# Editing a three-sided grip on W108: a minibinder against a DUF6302 family protein

Target residue W108, a tryptophan on a β-strand, is the most distinctive feature of this site. Its large aromatic side chain can pack against greasy neighbours and also take part in a hydrogen bond. Around it lie the strand residues V97, S98 and L99, the acidic E106, and a helix carrying T77, L80 and the basic R83. The target is a DUF6302 family protein from Streptomycetaceae. All structures and binding outcomes described here were computed, not measured.

Target sequence: MNLRAHSSDQNTRTPGPLTVEILPAHEAYDYEFAAARLHDRALLADSVAVRIFRAPLLAIPVGACRRGGRIDVGPVTVALAVRSALLGRPGFPLLRVSLSRDAHGESWLVEWGERAPDRSSSDSERRRFFGYPAPSDAADCPQPPPVYHASTGGCGPPAHQRVPDVRDEPVRRAPDEERHVPA

The binder is a 67-residue helical minibinder.

Starting design: MSVEEALEYFREDHPQLYRELERGFKEAKNEFELDKFIKKLLKSLSDEDREVLVDIADVLLEARYAQ

In silico complex, binder last:
Amino acid sequence: MNLRAHSSDQNTRTPGPLTVEILPAHEAYDYEFAAARLHDRALLADSVAVRIFRAPLLAIPVGACRRGGRIDVGPVTVALAVRSALLGRPGFPLLRVSLSRDAHGESWLVEWGERAPDRSSSDSERRRFFGYPAPSDAADCPQPPPVYHASTGGCGPPAHQRVPDVRDEPVRRAPDEERHVPA
Amino acid sequence: MSVEEALEYFREDHPQLYRELERGFKEAKNEFELDKFIKKLLKSLSDEDREVLVDIADVLLEARYAQ
């Protein structure tokens, strides 16, 4: 404990612990996007919204065909705080923090579950991994038959046709990346 | 493993990396300065040491908040 005792300057210079709040899942700004597209919507009952600053982000547990998840944040201290807030919750195994190597180059990922496919993987593989399989792939999931596949002969996939358009969905008027599927 | 046990483990197993990171935690004025320091340090490390760096940072942050 001596390190904490002699580091009182860090507490004075550093604001108090980062406030990461766990909120009901429906408060996440991306909740409706996930609710419309997630193959196993029952996972939303065990999901939470993680508020770091203003926009709560949806954290969805692993289960069924969803093998992993992730949240992308800016500073490492935020990433570590998010990991700490999710630690011990059912459905968030193997929580880890790593530096993102994508086009943005300098964000931190909080990941859980199995290791996600890298950027060279097809969109189809990534969607399956995160629990958003295309209709043709959803037949292999251990969950109820996909509405998309079952609707081929009947009602069609109104959910696909009703995917919120940016022009028709005002709730997602935030920054340029609002079409991001919560991973 | 307790925070203290984890710190002692890293101090013994990765003393150079531990000391560098502890110094960064002590000297950084805010979260952005700490993030900048960690990213700079991380770029000079092997993939294996990068994972260790993140683990040490996690324990140091936990120790800070345990007060």
């Amino acid at each position: 404990m001596n390190l904490r005792a002699h580091s009182s300057d860090q507490n004075t210079r550093t604001p108090g612990p980062l406030t990461v709040e766990i909120l009901p899942a429906h408060e996440a700004y991306d909740y409706e996007f996930a609710a419309a597209r997630l193959h196993d919507r029952a996972l939303l009952a065990d999901s939470v919204a993680v508020r770091i600053f203003r926009a709560p982000l949806l954290a969805i547990p692993v289960g069924a065909c969803r093998r992993g998840g992730r949240i992308d944040v800016g500073p490492v201290t935020v990433a570590l705080a998010v990991r700490s807030a999710l630690l011990g919750r059912p459905g968030f195994p193997l929580l880890r923090v790593s530096l993102s190597r994508d086009a943005h180059g300098e964000s931190w990922l909080v990941e859980w579950g199995e290791r996600a496919p890298d950027r060279s993987s097809s969109d189809s593989e990534r969607r399956r991994f995160f629990g958003y399989p295309a209709p043709s792939d959803a037949a292999d999931c251990p969950q109820p038959p996909p509405v998309y596949h079952a609707s081929t002969g009947g009602c069609g996939p109104p959910a696909h046709q009703r995917v919120p358009d940016v022009r028709d969905e005002p709730v997602r008027r935030a920054p340029d990346e609002e079409r991001h599927v919560p991973a | 493993m307790s925070v203290e046990e984890a710190l002692e483990y890293f101090r013994e197993d990765h003393p150079q990396l531990y000391r560098e990171l502890e110094r960064g935690f002590k000297e950084a004025k805010n979260e952005f300065e700490l993030d900048k320091f960690i990213k700079k340090l991380l770029k000079s490390l092997s993939d294996e040491d990068r994972e260790v760096l993140v683990d040490i940072a996690d324990v140091l942050l936990e120790a800070r908040y345990a007060q």

In the starting model, helices 3 and 4 of the binder did most of the work. On helix 3, D35 hydrogen-bonded to W108 and to the backbone of V76, I38, K39 and L42 packed against W108, and K43 formed a salt bridge with E106. On helix 4, V54 packed on V97, L61 on T77 and L80, and D58 paired with R83. Each trial below changed the current lead, which was replaced only when an edit was predicted to improve on it.

## Trial 1: A63W

Alanine 63, near the end of helix 4, became tryptophan. The edit was predicted to be severely damaging, and the starting design remained the current lead. A63 had made a hydrogen bond to target R4 through its own backbone. With tryptophan there, the model gave no trustworthy placement of the binder. A likely reason is bulk: tryptophan is far larger than alanine.

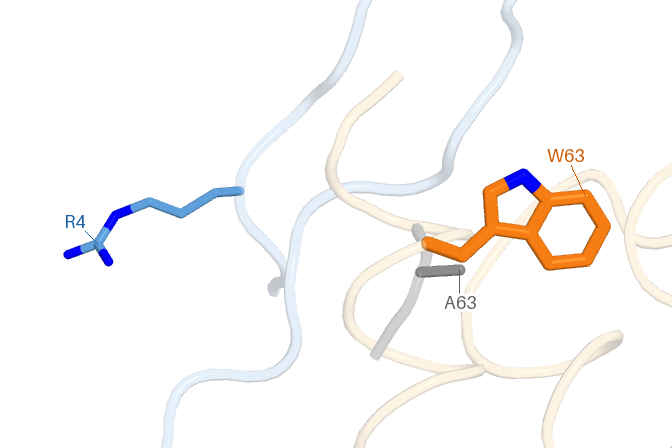
Close-up of A63W, with the old side chain in gray, the new one in orange and target residue R4 in blue. Only one of the repeated predictions is pictured each time, with dashes for its possible hydrogen bonds; the text goes by what most predictions agree on, which may be fewer bonds.

## Trial 2: L21A

On helix 2, leucine 21 was cut back to alanine. This was expected to enhance affinity, so L21A entered the current lead. Neither side chain had a steady contact with the target. The binder shifted in its predicted pose, and E31 lost its packing on T77. These contacts do not explain the gain.

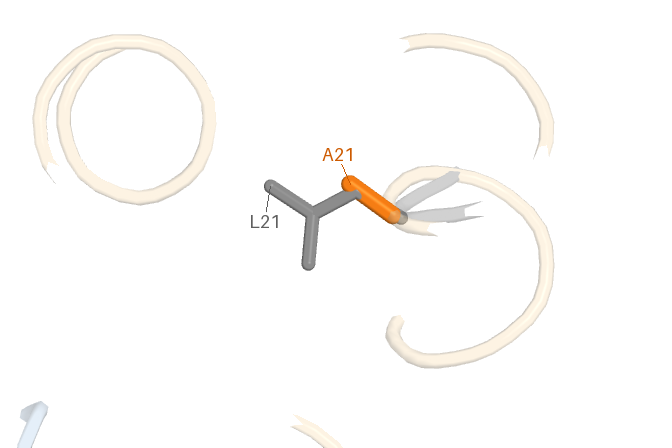
Close-up of L21A, with the old binder laid onto the new pose and no target residue close enough to be drawn.

## Trial 3: L60F

Leucine 60 on helix 4 was exchanged for phenylalanine. A large drop in affinity was expected, and the current lead was unchanged. Position 60 did not steadily touch the target before or after, and K39 even gained a hydrogen bond to the backbone of E106. The interface therefore offers no explanation; the ring's extra bulk may have disturbed the binder itself.

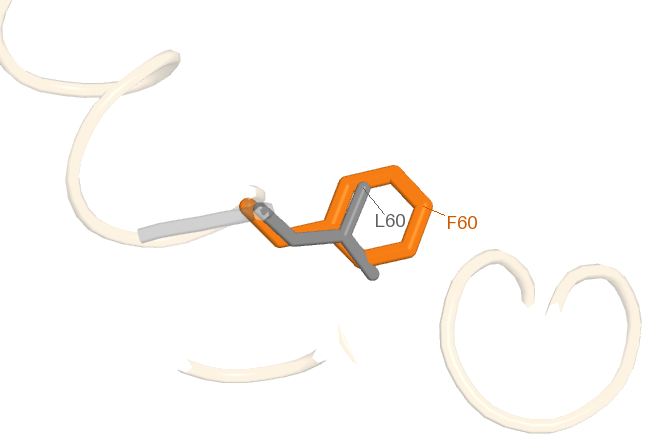
Close-up of L60F, with no target residue close enough to be drawn.

## Trial 4: V54I

Valine 54, on helix 4, became isoleucine. The edit was predicted to be advantageous, and it joined L21A in the current lead. V54 had packed on V97; I54 packed on both V97 and W108. Isoleucine is one carbon larger, which probably let it cover more of this greasy patch. The pose also shifted, and I38 gained packing on V76.

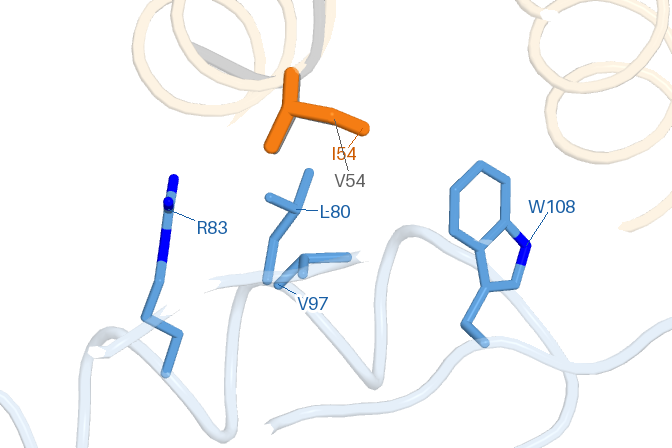
Close-up of V54I, with the old binder laid onto the new pose and target residues L80, R83, V97 and W108 drawn.

## Trial 5: L61V

Here leucine 61, further along helix 4, was shortened to valine. The prediction was strongly damaging, and the edit was dropped. L61 had packed on T77, whereas V61 packed on L80 instead. As the pose moved, I54 lost its packing on V97 and D55 lost a salt bridge with R83. The smaller side chain probably filled the space less well.

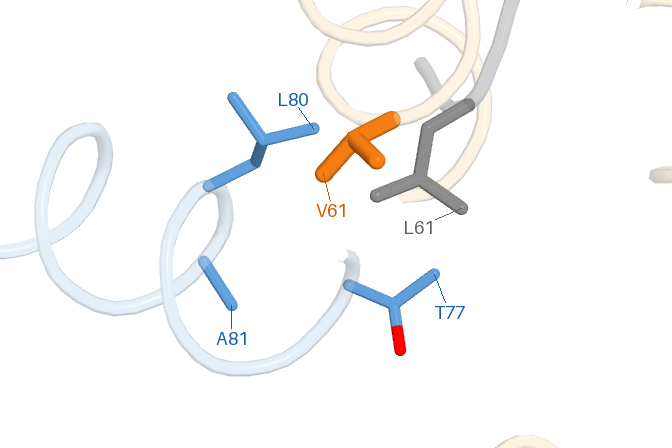
Close-up of L61V, with target residues T77, L80 and A81 drawn.

## Trial 6: D35N

Aspartate 35, on helix 3, was replaced by asparagine, a side chain of similar size but without the negative charge. It was expected to reduce affinity greatly, leaving the current lead in place. The listed contacts were the same before and after: packing on P75 and hydrogen bonds to W108 and the backbone of V76. Since only the pose shifted, the lost charge is a plausible cause, though the contacts do not prove it.

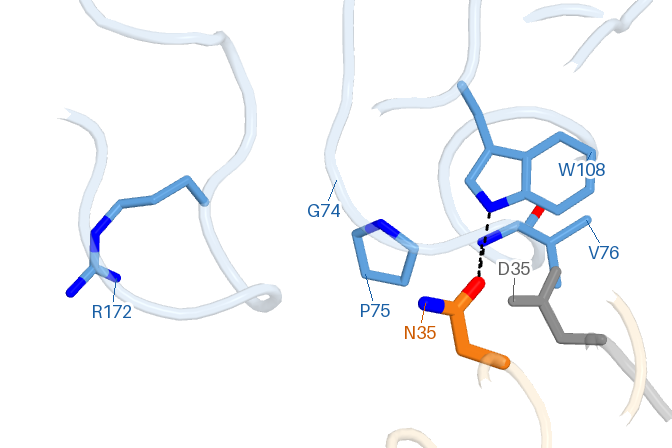
Close-up of D35N, with target residues G74, P75, V76, W108 and R172 drawn.

## Trial 7: K39Q

Lysine 39 on helix 3 was changed to glutamine. This was predicted to be highly damaging, and lysine was kept. K39 had packed on L99 and W108; with Q39 the model could not place the binder reliably. Glutamine is polar but uncharged, so the loss may reflect the missing positive charge in a neighbourhood that includes acidic E106.

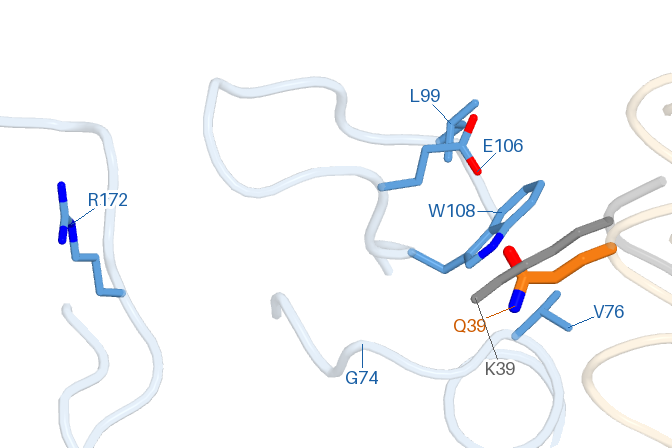
Close-up of K39Q, with target residues G74, V76, L99, E106, W108 and R172 drawn.

## Trial 8: Y18Q

On helix 2, tyrosine 18 became glutamine. Affinity was expected to fall sharply, and the edit was not kept. Neither residue held a steady contact with the target, though the pose shifted. The contacts leave the result unexplained; losing an aromatic ring may have weakened packing within the binder.

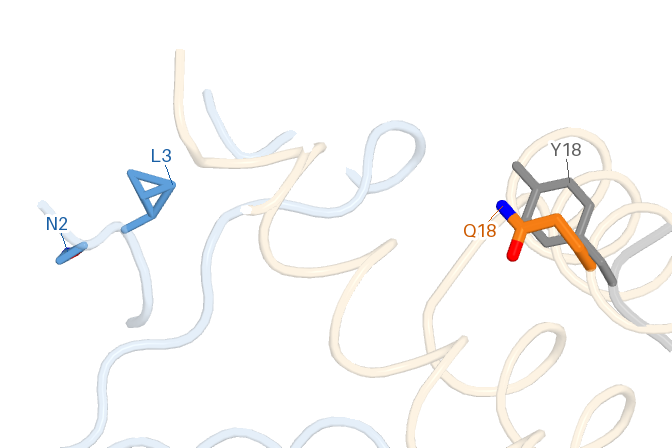
Close-up of Y18Q, with target residues N2 and L3 drawn.

## Trial 9: F32Y

Phenylalanine 32, on helix 3, gained a hydroxyl group by becoming tyrosine. The edit was predicted to be tolerated, with no real change in affinity, so the current lead stayed as it was. In that lead F32 had no steady contact with the target, and neither did Y32, despite a shift in pose. Keeping the aromatic ring may be why so little changed.

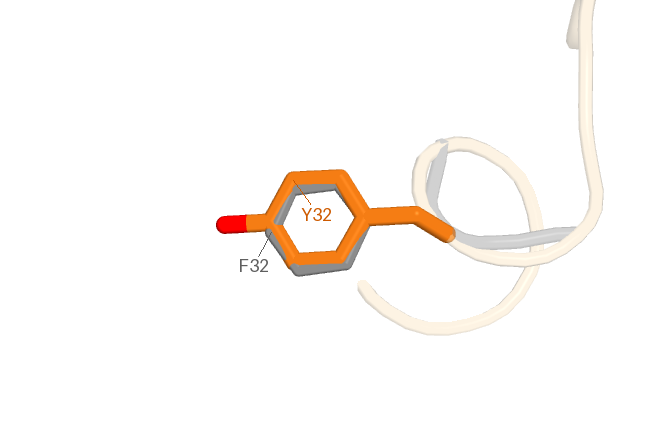
Close-up of F32Y, with the old binder laid onto the new pose and no target residue close enough to be drawn.

## Trial 10: D58E

Aspartate 58 on helix 4 was lengthened to glutamate. It was expected to reduce affinity, though less drastically than the most harmful edits, and aspartate was retained. Both acids packed on L80 and formed a salt bridge with R83, and Y65 gained packing on L18. The contacts alone do not account for the loss; the longer side chain may simply have fitted less well.

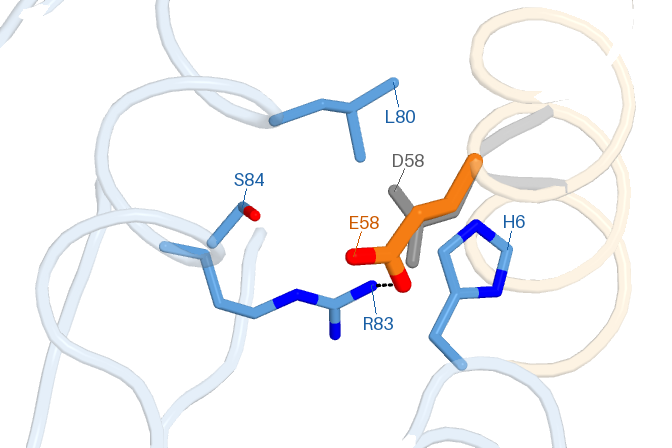
Close-up of D58E, with the old binder laid onto the new pose and target residues H6, L80, R83 and S84 drawn.

## Trial 11: L60N

Position 60 was revisited, this time with leucine changed to asparagine. The edit was predicted to be severely damaging and was set aside. L60 had no steady target contact to lose, yet the model no longer gave a dependable pose. Asparagine is polar where leucine is greasy, so a disturbance inside the binder is again possible.

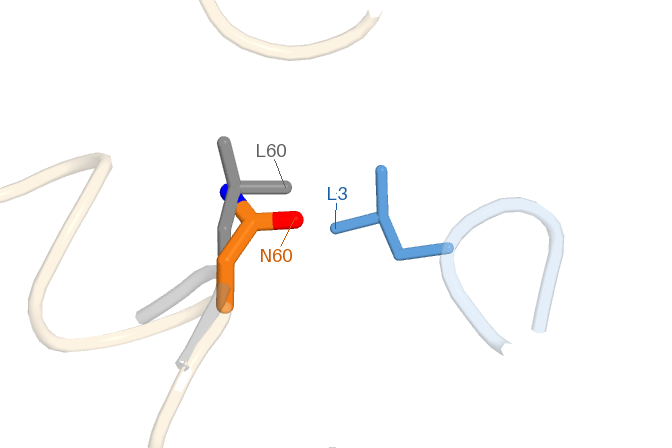
Close-up of L60N, with the variant laid onto the earlier design's pose and target residue L3 drawn.

## Trial 12: E31A

Glutamate 31, on helix 3, was trimmed to alanine. A large loss of affinity was expected, and glutamate stayed. E31 had packed on target P75, while A31 made only a faint contact with target P15, and the pose shifted. Alanine's small, uncharged side chain probably left too little to hold this edge of the site.

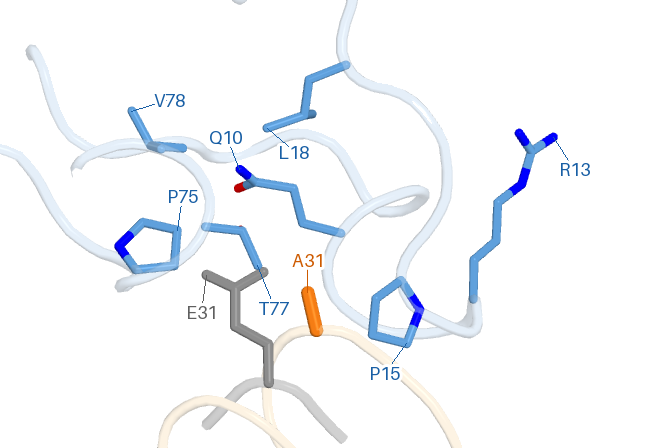
Close-up of E31A, with target residues Q10, R13, P15, L18, P75, T77 and V78 drawn.

## Trial 13: K39Y

Lysine 39 was next replaced by tyrosine. The result was predicted to be strongly damaging, and the current lead did not change. The packing of K39 on L99 and W108 gave way to a model without a reliable pose. Tyrosine, like glutamine in Trial 7, lacks lysine's positive charge, which fits the same inference; an aromatic ring did not compensate.

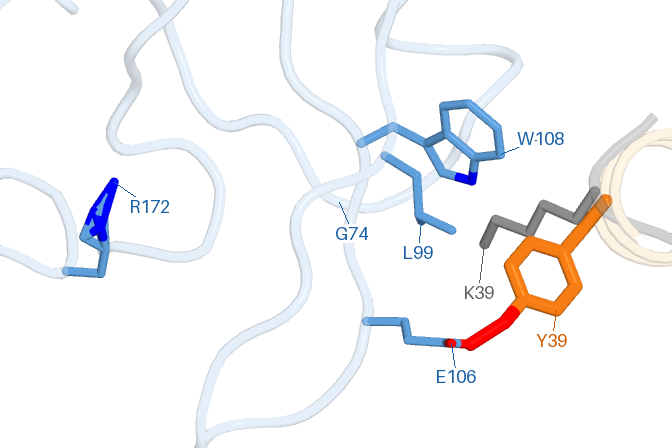
Close-up of K39Y, with target residues G74, L99, E106, W108 and R172 drawn.

## Trial 14: R11K

Arginine 11 on helix 1 became lysine. This was predicted to be tolerated, with affinity about level, and arginine was kept. Neither side chain steadily touched the target, although the pose shifted. The swap preserved the positive charge, which may help explain its mildness.

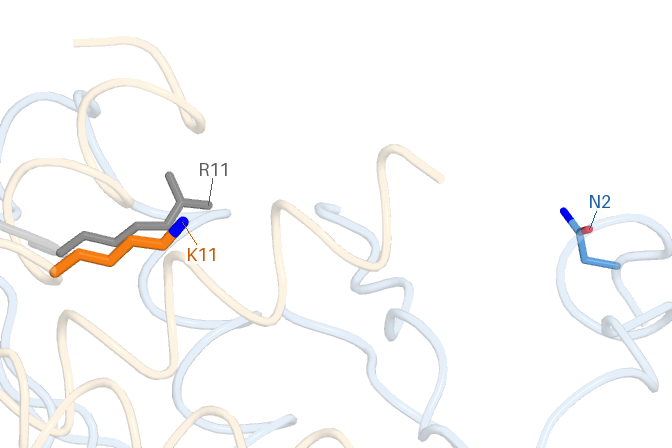
Close-up of R11K, with target residue N2 drawn.

## Trial 15: D35I

Aspartate 35 was tested again, now as isoleucine. Affinity was expected to drop heavily, and aspartate remained. D35 had packed on P75 and hydrogen-bonded to W108 and the backbone of V76; with I35 there was no pose to rely on. Isoleucine can neither carry the charge nor form those side-chain hydrogen bonds.

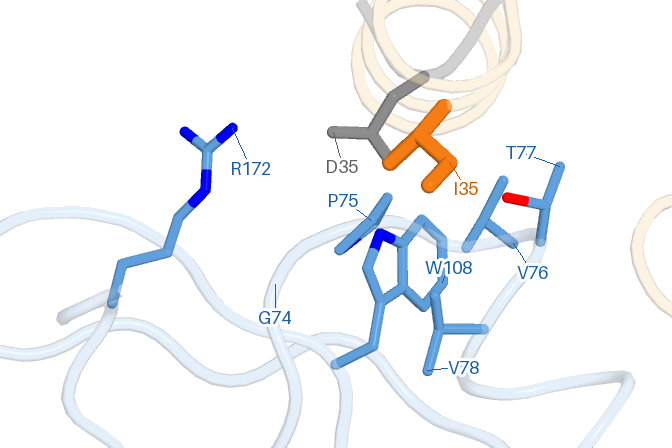
Close-up of D35I, with the variant laid onto the earlier design's pose and target residues G74, P75, V76, T77, V78, W108 and R172 drawn.

## Trial 16: L42Y

Leucine 42, on helix 3, became tyrosine. The edit was expected to enhance affinity, and it joined L21A and V54I in the current lead. L42 had packed on L99 and W108. Y42 kept both contacts, added packing on S98 and hydrogen-bonded to the backbone of L99. K43 also gained packing on L99 and E106. Tyrosine probably suits this spot because it combines a broad ring with a polar group.

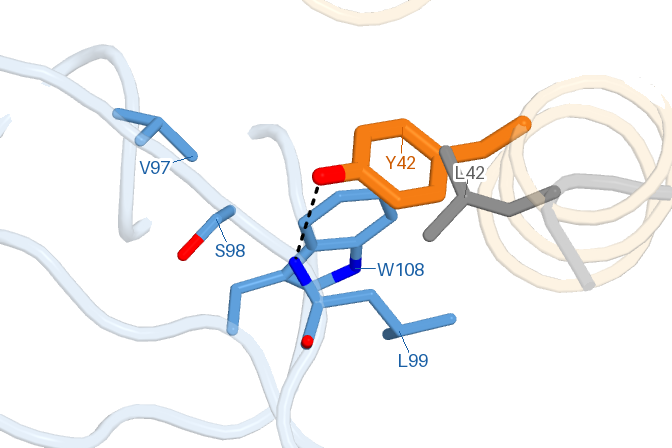
Close-up of L42Y, with target residues V97, S98, L99 and W108 drawn.

## The overall best design

The best design carried L21A, V54I and L42Y, and was predicted to bind far better than the starting design. In its confidently modelled interface, E31 formed a salt bridge with R4 and a hydrogen bond to T77, while D55 and D58 both paired with R83.

Final design: MSVEEALEYFREDHPQLYREAERGFKEAKNEFELDKFIKKLYKSLSDEDREVLIDIADVLLEARYAQ

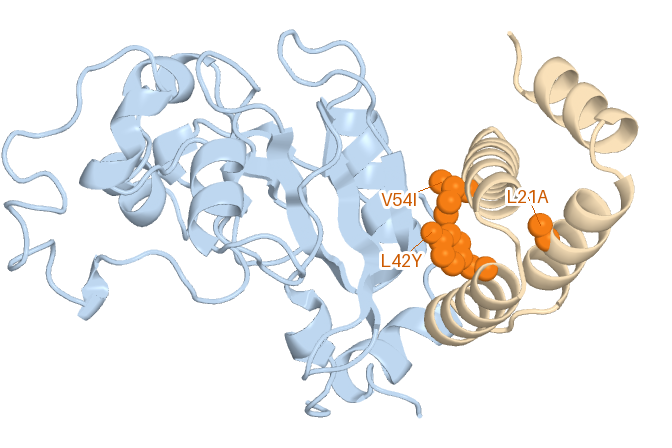
The whole final complex, with the target in pale blue, the binder in pale orange and the side chains that differ from the start shown as orange spheres.

## What this target wants from a binder

The predictions favor a mixed surface around W108, greasy at its centre and charged at particular points. Position 42 favored tyrosine over leucine, and position 54 favored isoleucine over valine; both gains came with wider packing on the strands. Position 61 favored leucine over the shorter valine.

The charged positions were less forgiving. At 35, aspartate was preferred to both asparagine and isoleucine, so neither similar shape nor greasiness was enough. At 39, lysine was preferred to glutamine and tyrosine. At 58, aspartate outranked glutamate even though both reached R83, so length seems to matter as well as charge. At 31, glutamate was favored over alanine. K43 opposite E106 and D55 opposite R83 look like sensible charge pairs, but neither was varied.

The predictions also advise against tryptophan at 63, and against disturbing L60 or Y18, although neither steadily touches the target. Positions 11 and 32 accepted close substitutes. The benefit of alanine at 21 remains unexplained, a reminder that a residue away from the interface can still affect predicted binding.